The target is the bacterial GTP pyrophosphokinase Rsh, possibly just one domain of it.

Target sequence: MDTNIQAAREFALRAHGSQQYGEHPYSYHLDAVAALLEPFGERAQVAAYLHDTVEDTSATIEEIEASFGQPMAETVALLTDEEGDTRSARKAKTNAKLAATNNTLALTVKAADRLANLLECQRGSCGKLEMYRREHEAFRKAAYRDGLCEDLWQRIDAIIAGE

Starting binder sequence: SREREAELKKAAEEMKAKLIPLFAEYLETGKLDVEKVRAANREFIRETGGEGTEDDVDDILSRIKSRVREQGDEEKYKKFKVFKQEVMRVVSQ

Predicted complex (target, then binder):
């Protein structure tokens, strides 16, 4: 058992509380993202568990830094959606932030998160597939890097294309 | 069409107008009024001709969250994030 990954999972479960992912507890989504990130190492799986804590819960970047260190806090900050008055404005700002970063850990976790959500849409569990298709070109332009997590992006692209 | 888009926009503003006082009550009492959330959600769905979704509600809450952030009160912002979690749990049931 990896104590850093387990500590991140326990932190995230406490922060997310009774939050749901469709018909599942939120841990279902977090475990799915972490599983996709197993080939990328321990830090990626830690980031997978933490990636929505600041977004969805009262947890703060300062709490992440205190418990998991400053590099992990920077990664979670990059994975946290930007504020704005419309969905379009928030996504444009988030995509701009992702386009500007060289943090390969954040970019890899973001790709795994998208793939986990798309896989769930394929199972018929979410009605967001068409939304992801409309947003895909801008998202890919912002987050894709040649040579980085190519297998994840191949799977993302295949689902978007209807394969 | 443009008419349907205008109706969805109006319904979203009305839903937002209902959620803001519910957050104020939440801050004051520490409790979410679940029945008022359910009623607001039923009305939102009705006003959108059945097309309103939990994703629309999430977007409305995200708009409020951004305004709360702009106020600079970190404790209020943290409480809003918890409130949003609780509202989404109710509307997803």
């Amino acid at each position: 058992m990896d104590t850093n990954i387990q500590a991140a999972r326990e932190f995230a479960l406490r922060a997310h509380g009774s939050q749901q992912y469709g018909e599942h507890p939120y841990s279902y989504h977090l475990d799915a993202v972490a599983a996709l990130l197993e080939p990328f190492g321990e830090r990626a799986q830690v980031a997978a568990y933490l990636h929505d804590t600041v977004e969805d819960t009262s947890a703060t970047i300062e709490e992440i830094e205190a418990s998991f260190g400053q590099p992990m806090a920077e990664t979670v900050a990059l994975l946290t959606d930007e504020e704005g008055d419309t969905r379009s404005a928030r996504k444009a700002k988030t995509n701009a932030k992702l386009a500007a970063t060289n943090n390969t850990l954040a970019l890899t976790v973001k790709a795994a998160d998208r793939l986990a959500n798309l896989l769930e849409c394929q199972r018929g569990s979410c009605g967001k597939l068409e939304m992801y298709r409309r947003e895909h070109e801008a998202f890919r332009k912002a987050a894709y890097r040649d040579g980085l997590c190519e297998d994840l992006w191949q799977r993302i692209d295949a689902i978007i294309a209807g394969e | 069409s443009r008419e349907r888009e205008a109706e969805l926009k109006k319904a979203a503003e009305e839903m937002k107008a209902k959620l803001i006082p519910l957050f104020a009550e939440y801050l004051e009492t520490g409790k979410l009024d679940v029945e008022k959330v359910r009623a607001a959600n039923r009305e939102f769905i009705r006003e959108t001709g059945g097309e309103g979704t939990e994703d629309d509600v999430d977007d409305i809450l995200s708009r409020i969250k951004s305004r709360v952030r702009e106020q600079g009160d970190e404790e209020k912002y943290k409480k809003f994030k918890v409130f949003k979690q609780e509202v989404m749990r109710v509307v997803s049931q």

The site is mostly loops, covering target residues Ser18 to Gln20, Val54 to Thr60 and Glu83 to Thr86, with Arg87, Arg90 and Lys128 among the helical residues beside them. The binder meets it with its third and fourth helices. All structures and outcomes here come from computation, and none has been measured. Each mutant is made from the running best, initially the starting binder, and compared with it.

Here is the prediction for V82I: binding is sharply down. Val82, on the binder's fourth helix, only grazes target Ser58, and with isoleucine the model cannot place the binder reliably. A larger branched hydrocarbon may fit poorly against this polar loop, though so faint a contact does little to explain the drop. Valine stays.

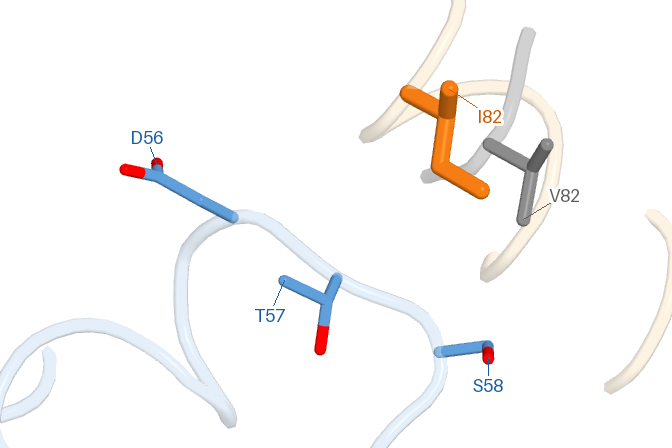
V82I near target Asp56, Thr57 and Ser58, with the old side chain gray, the new one orange and target residues blue. In every panel, a dashed line is a polar contact in that particular model; the text goes by what most predictions agree on, which may be fewer bonds.

K78H modifies the same helix, and predicted affinity holds steady. Histidine rests against target Ser58 and Thr60 just as lysine does, suggesting that this contact needs no full positive charge. Elsewhere, bonds to target Arg90 appear while those to Glu55 and Gly84 disappear. The mutation is not kept.

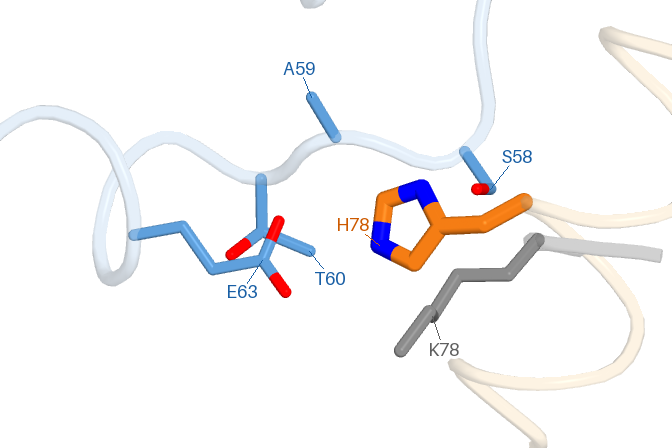
K78H with target Ser58, Ala59, Thr60 and Glu63.

If V82N is made, the binder is expected to bind about equally well. Asparagine turns valine's glancing contact with target Ser58 into a hydrogen bond, and other polar contacts reshuffle without net benefit. Since asparagine is tolerated, isoleucine's problem may be its shape or greasiness more than its size. The running best is unchanged.

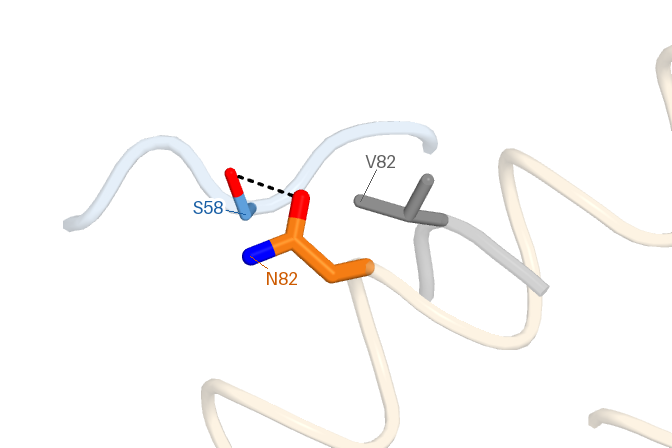
V82N beside target Ser58.

Against this target, K65S is computed to be unfavorable. Lys65, on the binder's third helix, forms a salt bridge with target Glu55, and the serine mutant has no dependable docked position. That bridge also vanishes in the previous two mutants at no evident cost, so what matters may be a long, positive side chain near this acidic patch, whatever its partner. Lysine is retained.

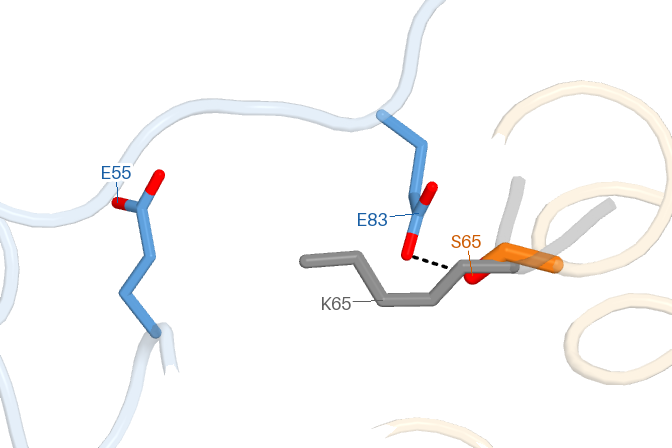
K65S with target Glu55 and Glu83.

For K81L, predicted binding is far down. Lys81, on the binder's fourth helix, lies against target Thr57 and hydrogen bonds to the backbone of Val54, Thr57 and Ala59. A lysine's charged tip suits a cluster of backbone carbonyls, whereas leucine has nothing to donate. That probably explains why the model finds no convincing complex, and the mutation is dropped.

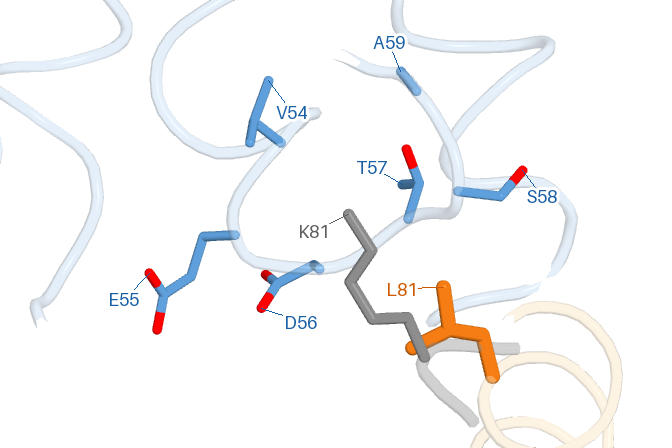
K81L at the target loop from Val54 to Ala59.

With R89D, the binder's modelled affinity rises. Near the end of the fourth helix, arginine hardly reaches target Ser18. The shorter aspartate settles against Gln19 and Gln20 and bonds to the Gln20 backbone, plausibly accepting a hydrogen bond from its amide. On the third helix, binder Glu54 gains a salt bridge to target Lys128, and binder Asp58 and Ser62 bond to target Arg90. Polar contacts with target Glu55, Gly84 and Gln19 are lost. This mutant becomes the running best.

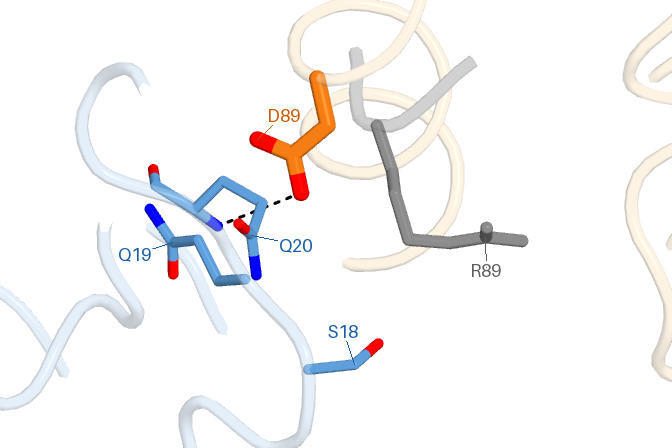
R89D with target Ser18, Gln19 and Gln20.

If R63S is added, the binder is predicted to bind better. Arg63, on the third helix, leans on target Asp85 and bonds to its backbone. Serine keeps the close contact but bonds to the side chain instead. A small hydroxyl apparently suits this exposed carboxylate, even though a positive charge is given up and binder Ser62 loses its hydrogen bond to target Arg90. R63S is carried forward with R89D.

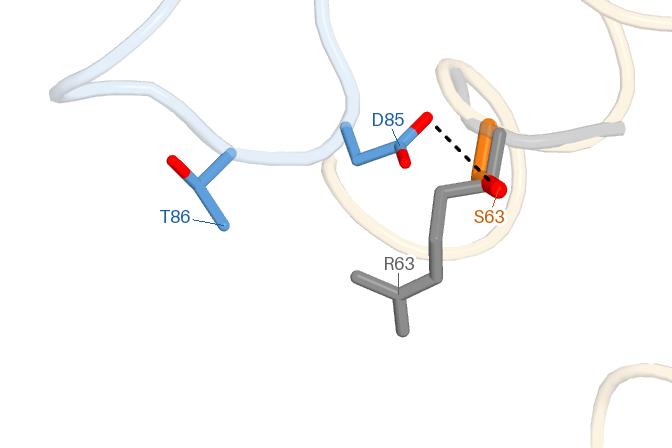
R63S beside target Asp85 and Thr86.

Q85T is favorable in the model. In the running best, Gln85 on the binder's fourth helix touches target Gln19 and Asp56 without hydrogen bonding to either. Threonine stays against Gln19 and bonds to the Asp56 backbone, so a short hydroxyl side chain seems a better match for the space between these loops. The bond from binder Ser62 to target Arg90 also returns. The running best is now R89D+R63S+Q85T.

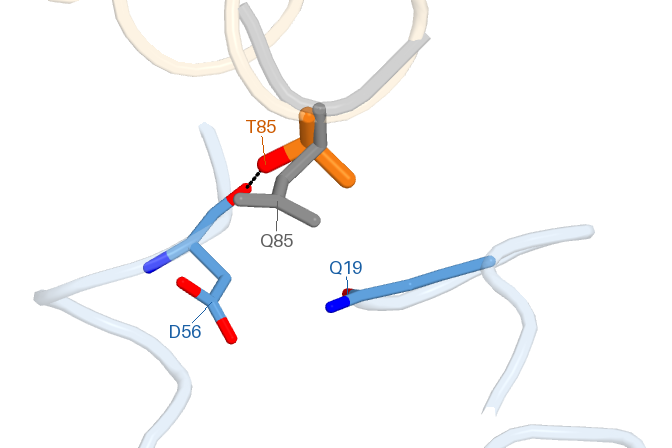
Q85T with target Gln19 and Asp56.

The call for Y77G is that computed binding is steeply down. Tyr77 reaches from the binder's fourth helix to hydrogen bond with target Glu83, while glycine makes no lasting contact. Binder Ser63 and Ser66 also lose their bonds to target Asp85 and Glu83. The tyrosine likely steadies this whole polar network, and glycine may loosen the helix too. Tyrosine stays.

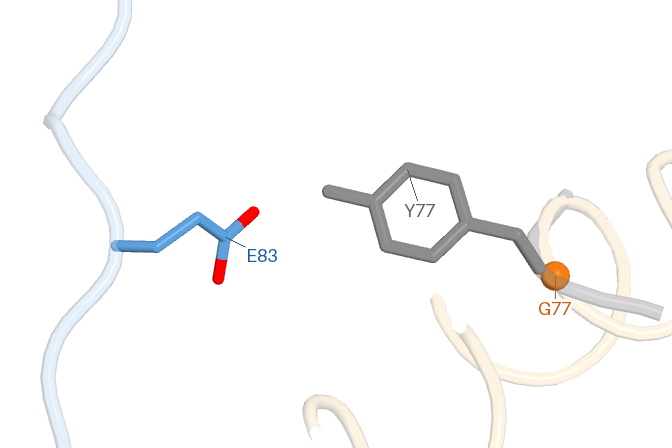
Y77G beside target Glu83.

Under K78A, predicted affinity is essentially level. Alanine still touches target Ser58 but no longer reaches Thr60. As with histidine, the result suggests that lysine's length and charge add little here. The running best keeps Lys78.

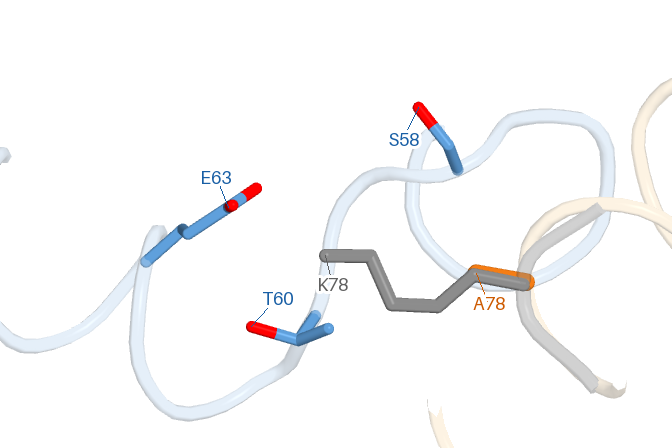
K78A with target Ser58, Thr60 and Glu63.

If K81L is made again, now on R89D+R63S+Q85T, the binder is expected to bind far worse. Lysine's hydrogen bonds to the backbone of target Val54, Thr57 and Ala59 are impossible for leucine, and once more no reliable complex emerges. The gains elsewhere apparently cannot replace this anchor, and Lys81 remains.

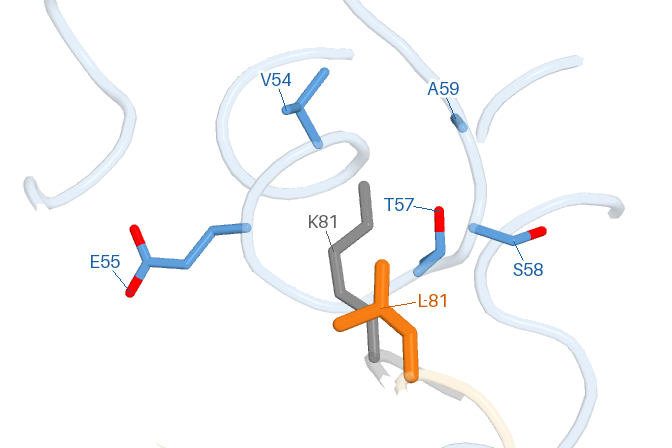
K81L with target Val54, Glu55, Thr57, Ser58 and Ala59.

S62W comes out unfavorable in the prediction. Ser62, on the binder's third helix, touches target Arg90 and hydrogen bonds to it. Tryptophan spreads across target Glu55, Asp81, Glu83 and Arg90 but gives up that bond. Binder Ser63 lets go of target Asp85 and binder Lys65 loses its current salt bridge, to target Glu83, although binder Lys78 gains one to target Glu63. A bulky ring among charged groups seems to displace more than it adds, and it is not adopted.

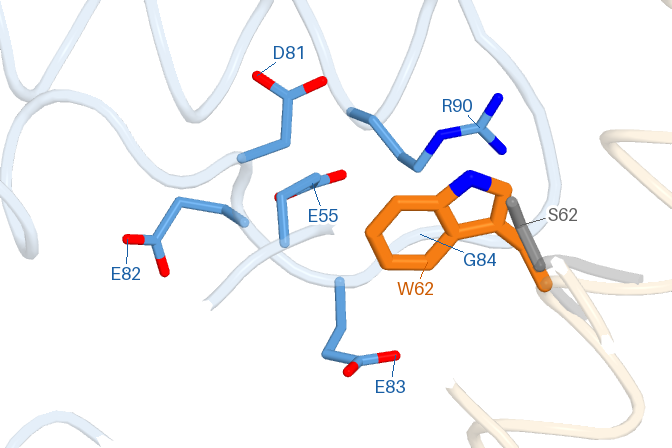
S62W among target Glu55, Asp81 to Gly84, and Arg90.

For K78E, the forecast is that binding is heavily down. Glutamate lies against target Ser58 and Thr60 as lysine does, and binder Ser66 even gains a bond to the target Gly84 backbone, so the contacts do not explain the loss. Repulsion from nearby target Glu63 is a reasonable inference, and it fits the tolerance of lysine, histidine and alanine here. The mutation is discarded.

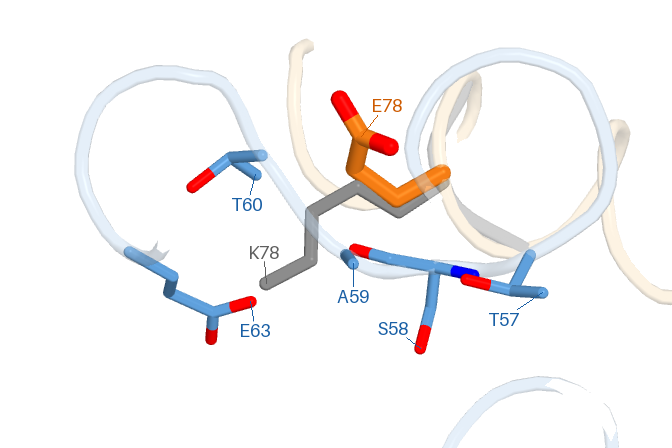
K78E near target Thr57 to Thr60 and Glu63.

D89R restores the binder's original residue, and modelled affinity falls. Arginine touches target Gln20 but loses aspartate's backbone hydrogen bond and its contact with Gln19. Binder Val82 also leaves target Thr57, while binder Ser66 gains a bond to the target Gly84 backbone. The reversal supports the idea that this loop prefers a short hydrogen bond acceptor. Asp89 stays.

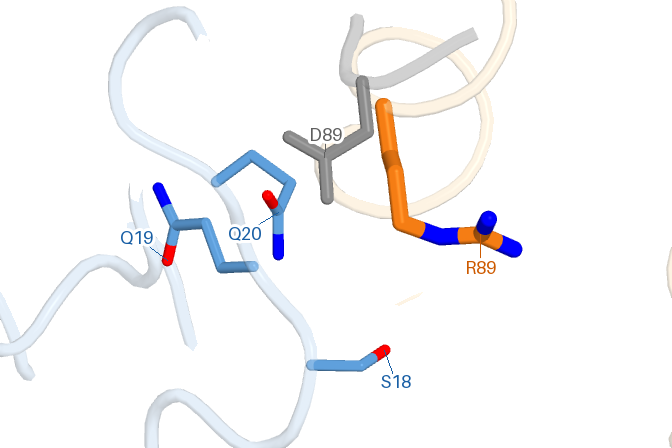
D89R with target Ser18, Gln19 and Gln20.

If D59Y is made, the binder is predicted to bind much worse. Asp59, on the third helix, touches target Thr86, bonds to the Arg87 backbone and forms a salt bridge with Arg90. Tyrosine rests on Arg87 and holds Arg90 only through a backbone hydrogen bond. Binder Asp58 and Ser62 lose their bonds to Arg90 as well, and binder Ser63 shifts from the side chain of target Asp85 to its backbone. New contacts with target Met131 and Glu55 do not compensate, probably because the network around Arg90 depends on this carboxylate. Aspartate is retained.

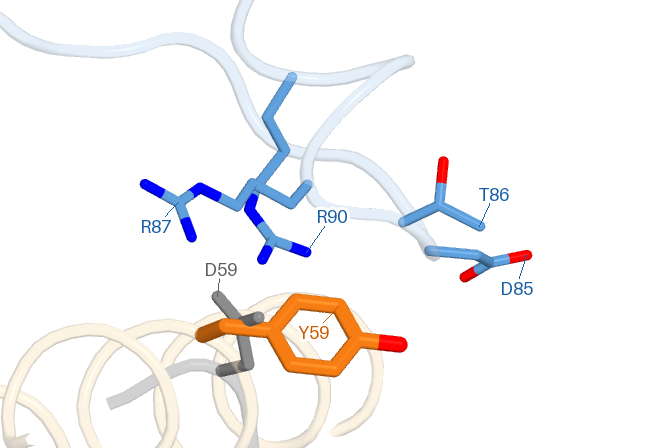
D59Y with target Asp85, Thr86, Arg87 and Arg90.

The best design overall is R63S+Q85T+R89D. It has a confidently modelled interface and is predicted to bind far better than the starting binder.

Final binder sequence: SREREAELKKAAEEMKAKLIPLFAEYLETGKLDVEKVRAANREFIRETGGEGTEDDVDDILSSIKSRVREQGDEEKYKKFKVFKTEVMDVVSQ

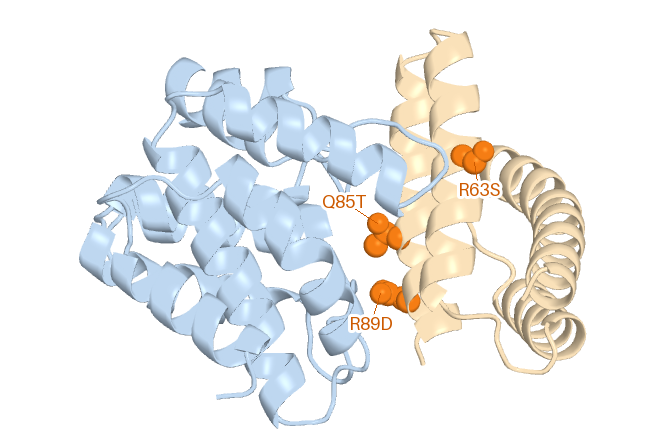
The final complex, with the target pale blue, the binder pale orange and the side chains that differ from the start as orange spheres.

The predictions favor a polar binder that bonds to the target's loop backbones and complements its charges. On the fourth helix, Lys81 supplies hydrogen bonds to the backbone of target Val54, Thr57 and Ala59, and Tyr77 supplies one to target Glu83. Short polar side chains are preferred at binder positions 85 and 89, with threonine reaching the target Asp56 backbone and aspartate the Gln20 backbone.

On the third helix, the favored arrangement surrounds target Arg90 with binder Asp58, Asp59 and Ser62, sets Ser63 against target Asp85, and keeps Lys65 near target Glu55 and Glu83. Binder Glu54 and Asp55 pair with target Lys128, though neither is tested by mutation.

Binder position 78 accepts lysine, histidine or alanine, and position 82 accepts valine or asparagine. The changes to avoid, by these predictions, are a negative charge at 78, isoleucine at 82, large aromatics at 59 or 62, and stripping the polar ends from Lys65, Tyr77 or Lys81.